A phenylalanine, the only aromatic residue in a patch of strands edged by charged side chains, marked the site on bacterial aspartate 1-decarboxylase against which a series of nanobody (VHH) variants was ranked. Every structure and binding outcome described here was predicted by computation, not measured.

Target sequence: MLRKVCKGKLHRVRVTQADLNYMGSITLDPALMRAARIRPYEMVQITSLENGVIWHTYAIEGQENSGVVCLNGPPARHFQPGDHAIVLSLAWIDESEWEDFTASVVFVGDHNEITSVVTSRPFDGWQDGP

Starting nanobody: EVQLVESGGGLVQPGGSLTLSCAASGFTFSRYFMAWYRQAPGKKRELVAGVNIVGIKYYMDSVKGRFTISRDNAKNSVYLQMNSLRAEDTAVYYCAAIILGPGDTLIEYWGQGTLVTVSS

A model of the two together, with the target as the first chain:
Amino acid sequence: MLRKVCKGKLHRVRVTQADLNYMGSITLDPALMRAARIRPYEMVQITSLENGVIWHTYAIEGQENSGVVCLNGPPARHFQPGDHAIVLSLAWIDESEWEDFTASVVFVGDHNEITSVVTSRPFDGWQDGP
Amino acid sequence: EVQLVESGGGLVQPGGSLTLSCAASGFTFSRYFMAWYRQAPGKKRELVAGVNIVGIKYYMDSVKGRFTISRDNAKNSVYLQMNSLRAEDTAVYYCAAIILGPGDTLIEYWGQGTLVTVSS
């Protein structure tokens, strides 16, 4: 059985740009992408903390260590510079992968500089029903 | 009780090297993000280097290629090898252990810090 899981999370990043006249994507600082285990062109889920909109799009690389979080094209209608967002990196895992599964959660400061990258092992402490 | 004890700080000339060590106790070391932070006078504390529970390492841009973080789960220790030191590396260096708590909050344990001074 395959299960859809969150393998990486950018927690409360600040939107730095919203560019309506560009191709639909999210441009991210590659340091943030690596920390959240997001590869270029990987699909991500983006939630606005300002208005609750949930958007799905692909990630492209911006400038290294710039802190860039730019919403391109149609998502720029729902996000403004200065808004905070949650970006989820998703994956499908098989049941056999569950015991070794880890997820990375990335925390940032006011300029999207990484302040910590913590890893969860959800299997530890999980108990299935009888 | 949780303890993080840093050692290895000191005075060093520009271009020199130091190794910082952090001995940890009172928690399951292998489950924590282990990191070195630094704080220079008048500046915010900043992440210098970190290593997660699967061994992936993170470095701030200005120390890449000069600093190396490592962890030894058998010894409950994390290390920072600092090479090619510069005056701007002068700071108090803190060892930290961080784990994700309920509701995506952080549980953080901090050492007392060790001073690194780089001057001629």

Residues were numbered sequentially along each chain, not by an antibody scheme. In the starting model, the binder's L100 and L106 in CDR3 lay against that phenylalanine, target F107, while F33 in CDR1 covered target S116 and V117. Binder R31, K44, K64 and D104 formed salt bridges with target D124, D110, E64 and K9, respectively. Each mutant was built on and compared with the reference, the best design up to that point.

I53A, in CDR2, was predicted to boost binding and became the reference. The isoleucine had touched target T119 and R121, whereas alanine kept only T119, and the salt bridge from binder K44 to target D110 disappeared. These losses did not explain the gain, though a small side chain may have fitted more easily beside the strand.

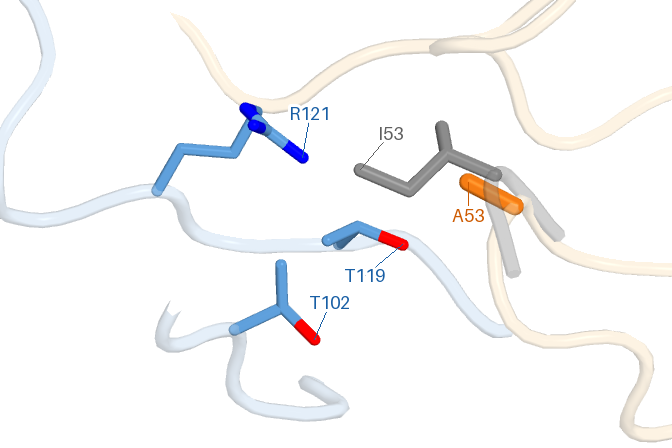
I53A, with the old side chain in gray, the new one in orange, and target T102, T119 and R121 in blue. Dashes in these pictures mark polar contacts in a single prediction; a bond that most other predictions lack is treated as absent in the text.

F33Y/V54S greatly reduced predicted binding. Binder F33 had rested on target S116, V117 and V118, while V54 in CDR2 only grazed T102 and T119. The mutant could not be placed reliably on the target. Both substitutions added a hydroxyl group, which is costly to bury without a partner, but their effects could not be separated.

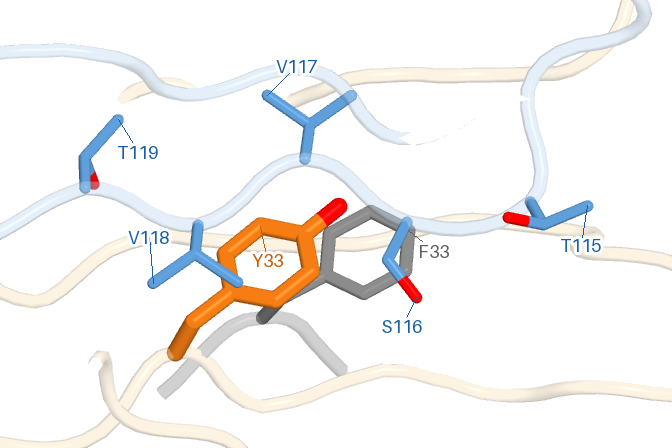
F33Y beside the target strand from T115 to T119.

With M34I/V54L, the modelled interaction got much stronger, and both substitutions were carried forward. Binder position 34, in CDR1, made no consistent target contact with either side chain. L54 settled against target R37, T102 and T119, where valine had hardly reached the surface, and binder N52 gained contact with T119. Leucine's longer reach toward the threonine methyl groups and the arginine's aliphatic stem was the likelier cause, although M34I may have contributed from within the fold.

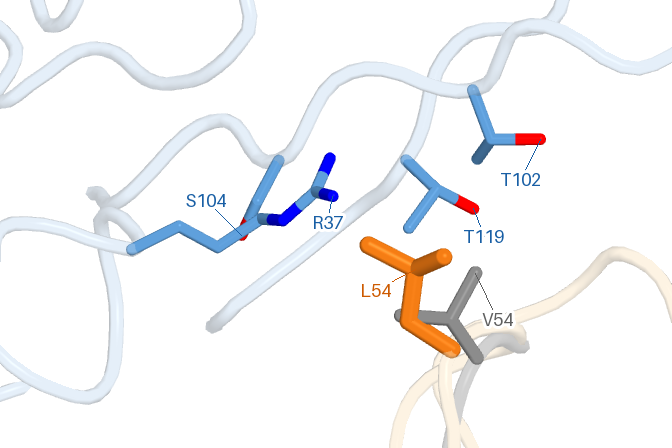
V54L among target R37, T102, S104 and T119.

F33H/L106Y was predicted to destabilize the complex severely. In the reference, binder F33 covered target S116 to V118, and L106 lay against F107 and V118. No dependable arrangement emerged for the mutant. A more polar ring at 33 or a bulkier one at 106 could each have disturbed this largely hydrophobic patch.

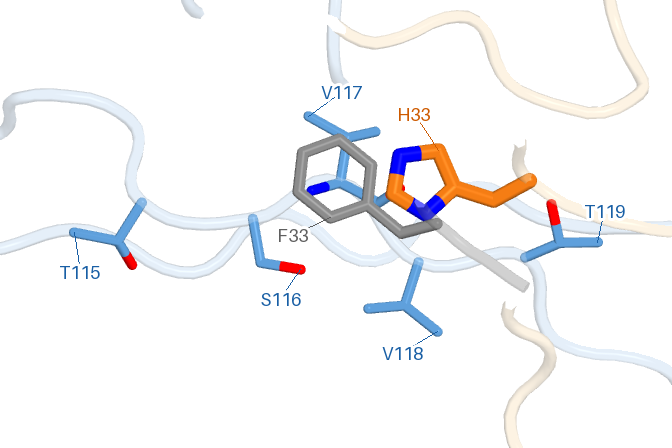
F33H with target T115, S116, V117, V118 and T119.

N52L, in CDR2, sharply reduced predicted binding. The asparagine had sat against target V117 and T119, and with leucine the binder's placement became uncertain. Since the two side chains are similar in size, the amide's flat shape or its ability to support the loop through hydrogen bonds may have mattered.

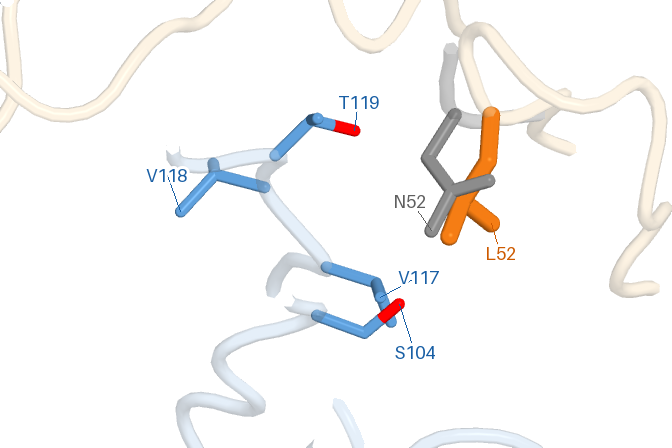
N52L near target S104, V117, V118 and T119.

For A53V/L54V, the modelled interaction got much weaker. V53 touched target T119 as alanine had, but V54 lost R37 and T119 and only brushed T102. Binder F33 also lost target V118, and binder Y58 moved from I114 to A35 and V117. The result fitted a need for reach at 54, though added bulk at 53 could have shared the blame.

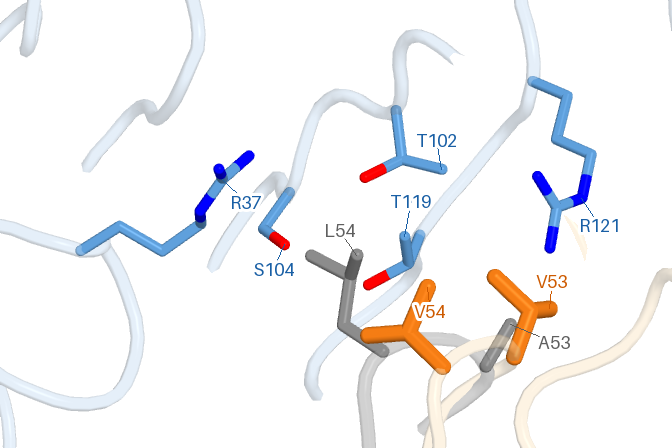
A53V and L54V with target R37, T102, S104, T119 and R121.

L106I was predicted to diminish binding. Leucine had spanned target F107 and V118, whereas isoleucine, which branches closer to the backbone, met only F107. Binder N52 also lost target T119, and L54 lost R37. A restored salt bridge from binder K44 to target D110 and new contacts from binder Y58 to A35 and V117 apparently did not compensate.

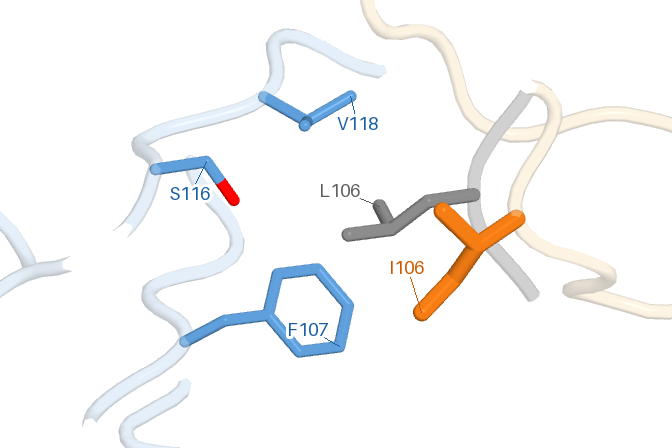
L106I beside target F107, S116 and V118.

I56D/Y58I, both in CDR2, was predicted to stabilize the complex, and this mutant became the reference. Where I56 had simply leaned on target R37, D56 formed a salt bridge with it. I58 kept the tyrosine's contact with target I114 and added V117, and binder R31 no longer sat near the like charge of target R121. Both charge pairing and aliphatic packing were plausible sources of the gain, and neither substitution was tested alone.

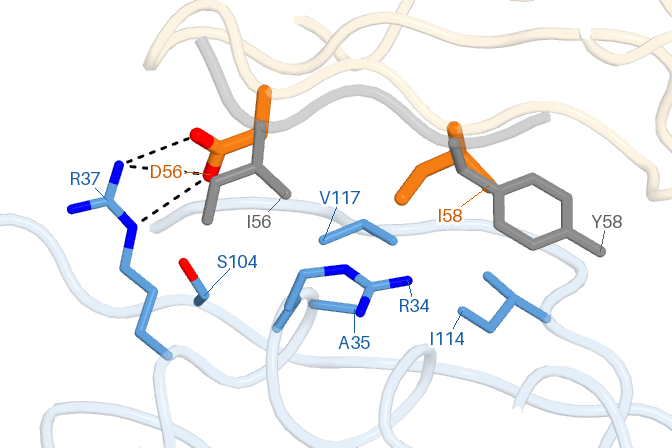
I56D and Y58I with target R34, A35, R37, S104, I114 and V117.

Predicted binding was greatly reduced by L106M. Methionine retained target F107 but lost V118, and the salt bridge between binder D104 and target K9 was gone. As with isoleucine, hydrophobic character alone seemed insufficient, suggesting that leucine's forked tip was what allowed it to meet both F107 and V118.

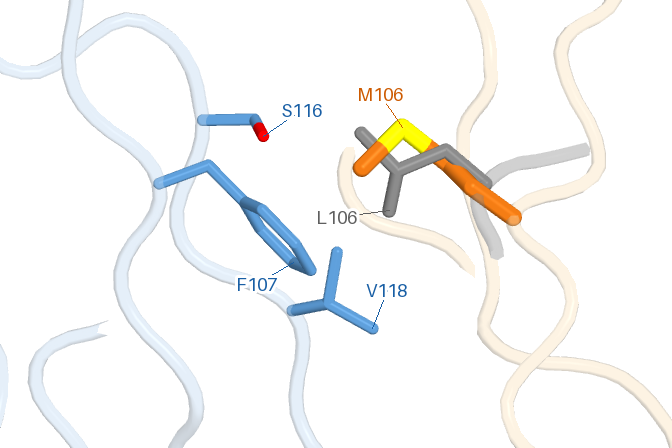
L106M with target F107, S116 and V118.

F33L made the modelled interaction far weaker. The phenyl ring had stretched across target S116, V117 and V118, and without it the binder found no convincing position. Because leucine is also nonpolar, this single substitution pointed to the ring's breadth and flatness as the useful features against the strand.

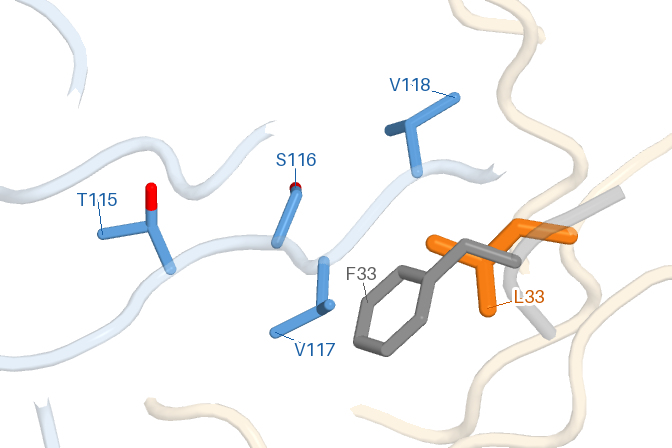
F33L next to target T115, S116, V117 and V118.

L106I, now made in the reference carrying D56 and I58, again reduced predicted binding. Isoleucine once more held target F107 without V118, while binder L54 lost R37 and D104 lost its salt bridge to K9. New hydrogen bonds from binder T28 and R31 to target D128 and Q127, respectively, appeared to be a poor exchange for those contacts.

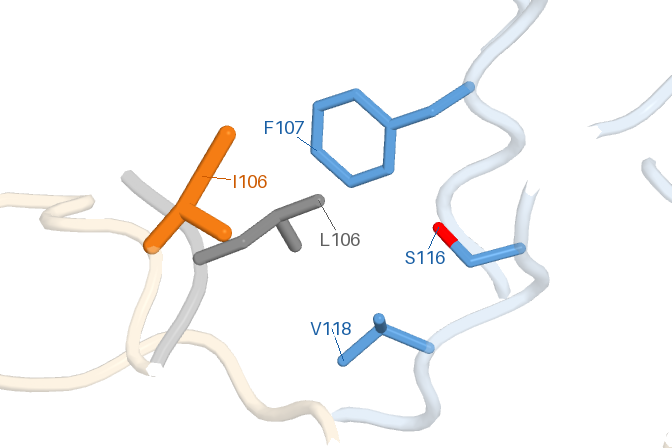
L106I shown against target F107, S116 and V118.

F33Q/A53N was predicted to diminish binding heavily. Q33 stayed against target V118 and hydrogen-bonded to the backbone of V117 and T119, while N53 traded alanine's by now marginal contact with T119 for a hydrogen bond to D124. The binder shifted, bringing its V2, F27 and T28 to target P130, but pulling its L47 off I114 and its L54 off R37 and T119. The added polar bonds seemed unable to replace the lost packing.

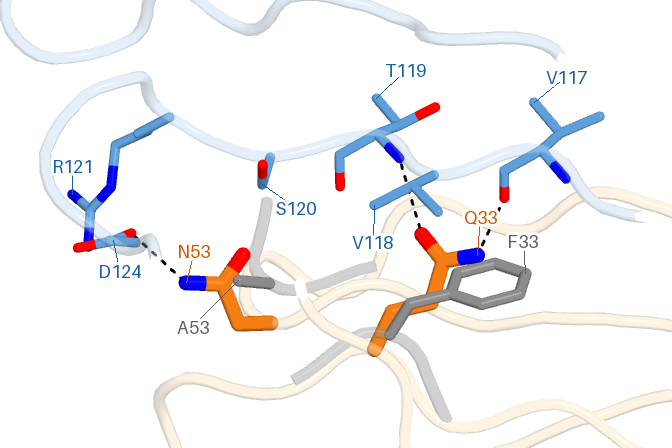
F33Q and A53N with target V117 to R121 and D124, the old binder laid onto the new pose.

I98D/L100I, in CDR3, left predicted binding far lower. Binder I98 had contacted target V118, and L100 both F107 and V118. The mutant yielded no trustworthy model of the complex. A carboxylate facing valine was probably unfavorable, but the altered branching at 100 may also have cost packing.

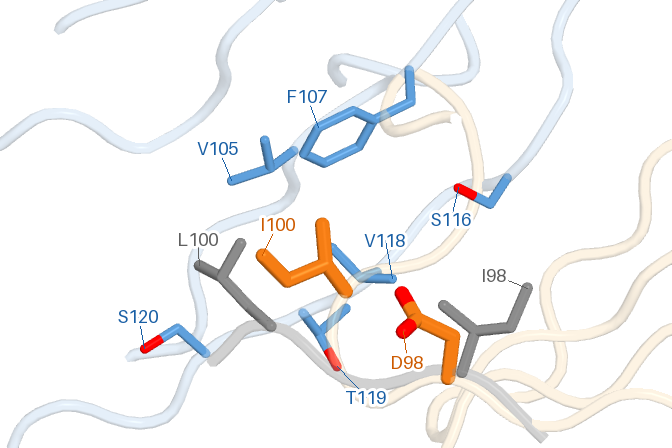
I98D and L100I laid onto the earlier design's pose, with target V105, F107, S116, V118, T119 and S120.

F33P/L54S was predicted to destabilize the complex greatly. It removed both the binder's ring over target S116 to V118 and its leucine against R37, T102 and T119, and the mutant's orientation was left unresolved. Either loss could have been responsible, and proline may also have distorted the binder's backbone.

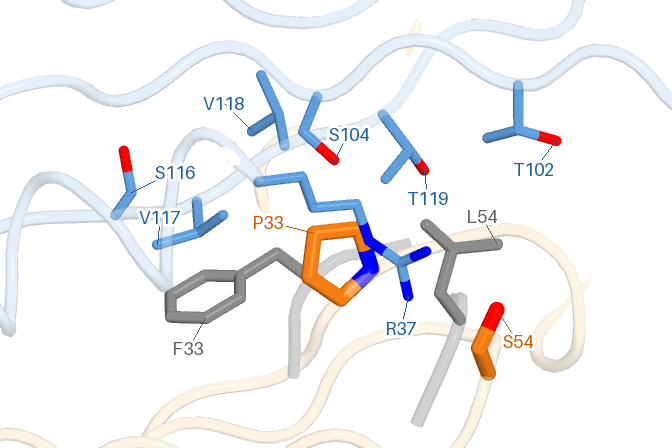
F33P and L54S laid onto the earlier design's pose, with target R37, T102, S104 and S116 to T119.

With F33W/L54G, the modelled interaction got weaker. Tryptophan covered target S116, V117 and V118 as phenylalanine had, but G54 lost R37 and T102 and only skimmed T119, which binder N52 no longer contacted. The decline was milder than in the other mutants that changed F33, suggesting that a large, mostly nonpolar ring was tolerated. The missing leucine may have accounted for the cost, though the pair did not isolate it.

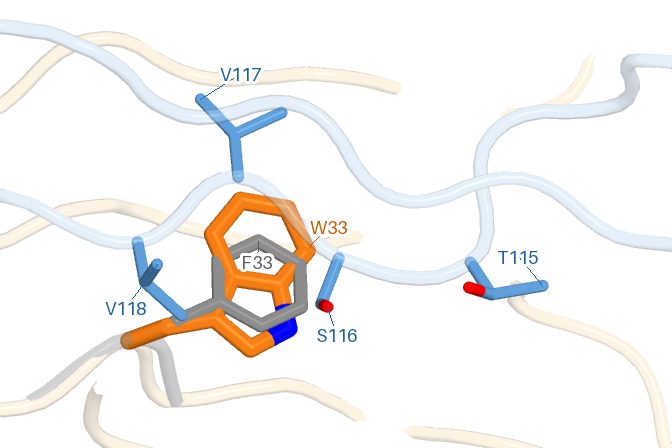
F33W over target T115, S116, V117 and V118.

The best design overall was the reference carrying M34I/I53A/V54L/I56D/Y58I, whose predicted binding was much improved over the start and whose interface was modelled with confidence.

Final nanobody: EVQLVESGGGLVQPGGSLTLSCAASGFTFSRYFIAWYRQAPGKKRELVAGVNALGDKIYMDSVKGRFTISRDNAKNSVYLQMNSLRAEDTAVYYCAAIILGPGDTLIEYWGQGTLVTVSS

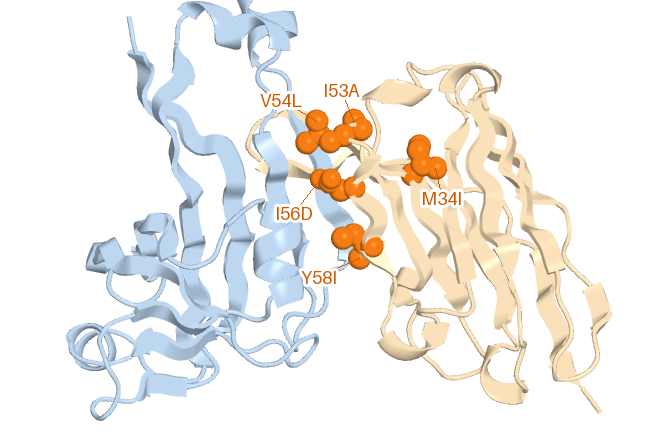
The whole final complex, with the target in pale blue, the binder in pale orange and the side chains that differ from the start as orange spheres.

Taken together, the predictions favored closely fitted hydrophobic cover of target F107 and the stretch from I114 to T119. On the binder, that meant phenylalanine at 33, leucine at 106 to span F107 and V118, and retention of I98 and L100 alongside. In CDR2 they favored asparagine at 52 and a small residue at 53 and, on the evidence of paired substitutions, leucine at 54, aspartate at 56 facing target R37, and isoleucine at 58. Polar contacts persisted around this core, including those from binder R31, Y37 and D104 to target D124, the T115 backbone and K9, though those positions were never varied. The changes to avoid, by these predictions, were smaller or more polar residues at 33, leucine at 52, isoleucine or methionine at 106 and, less certainly, a shorter side chain at 54 or a charge at 98.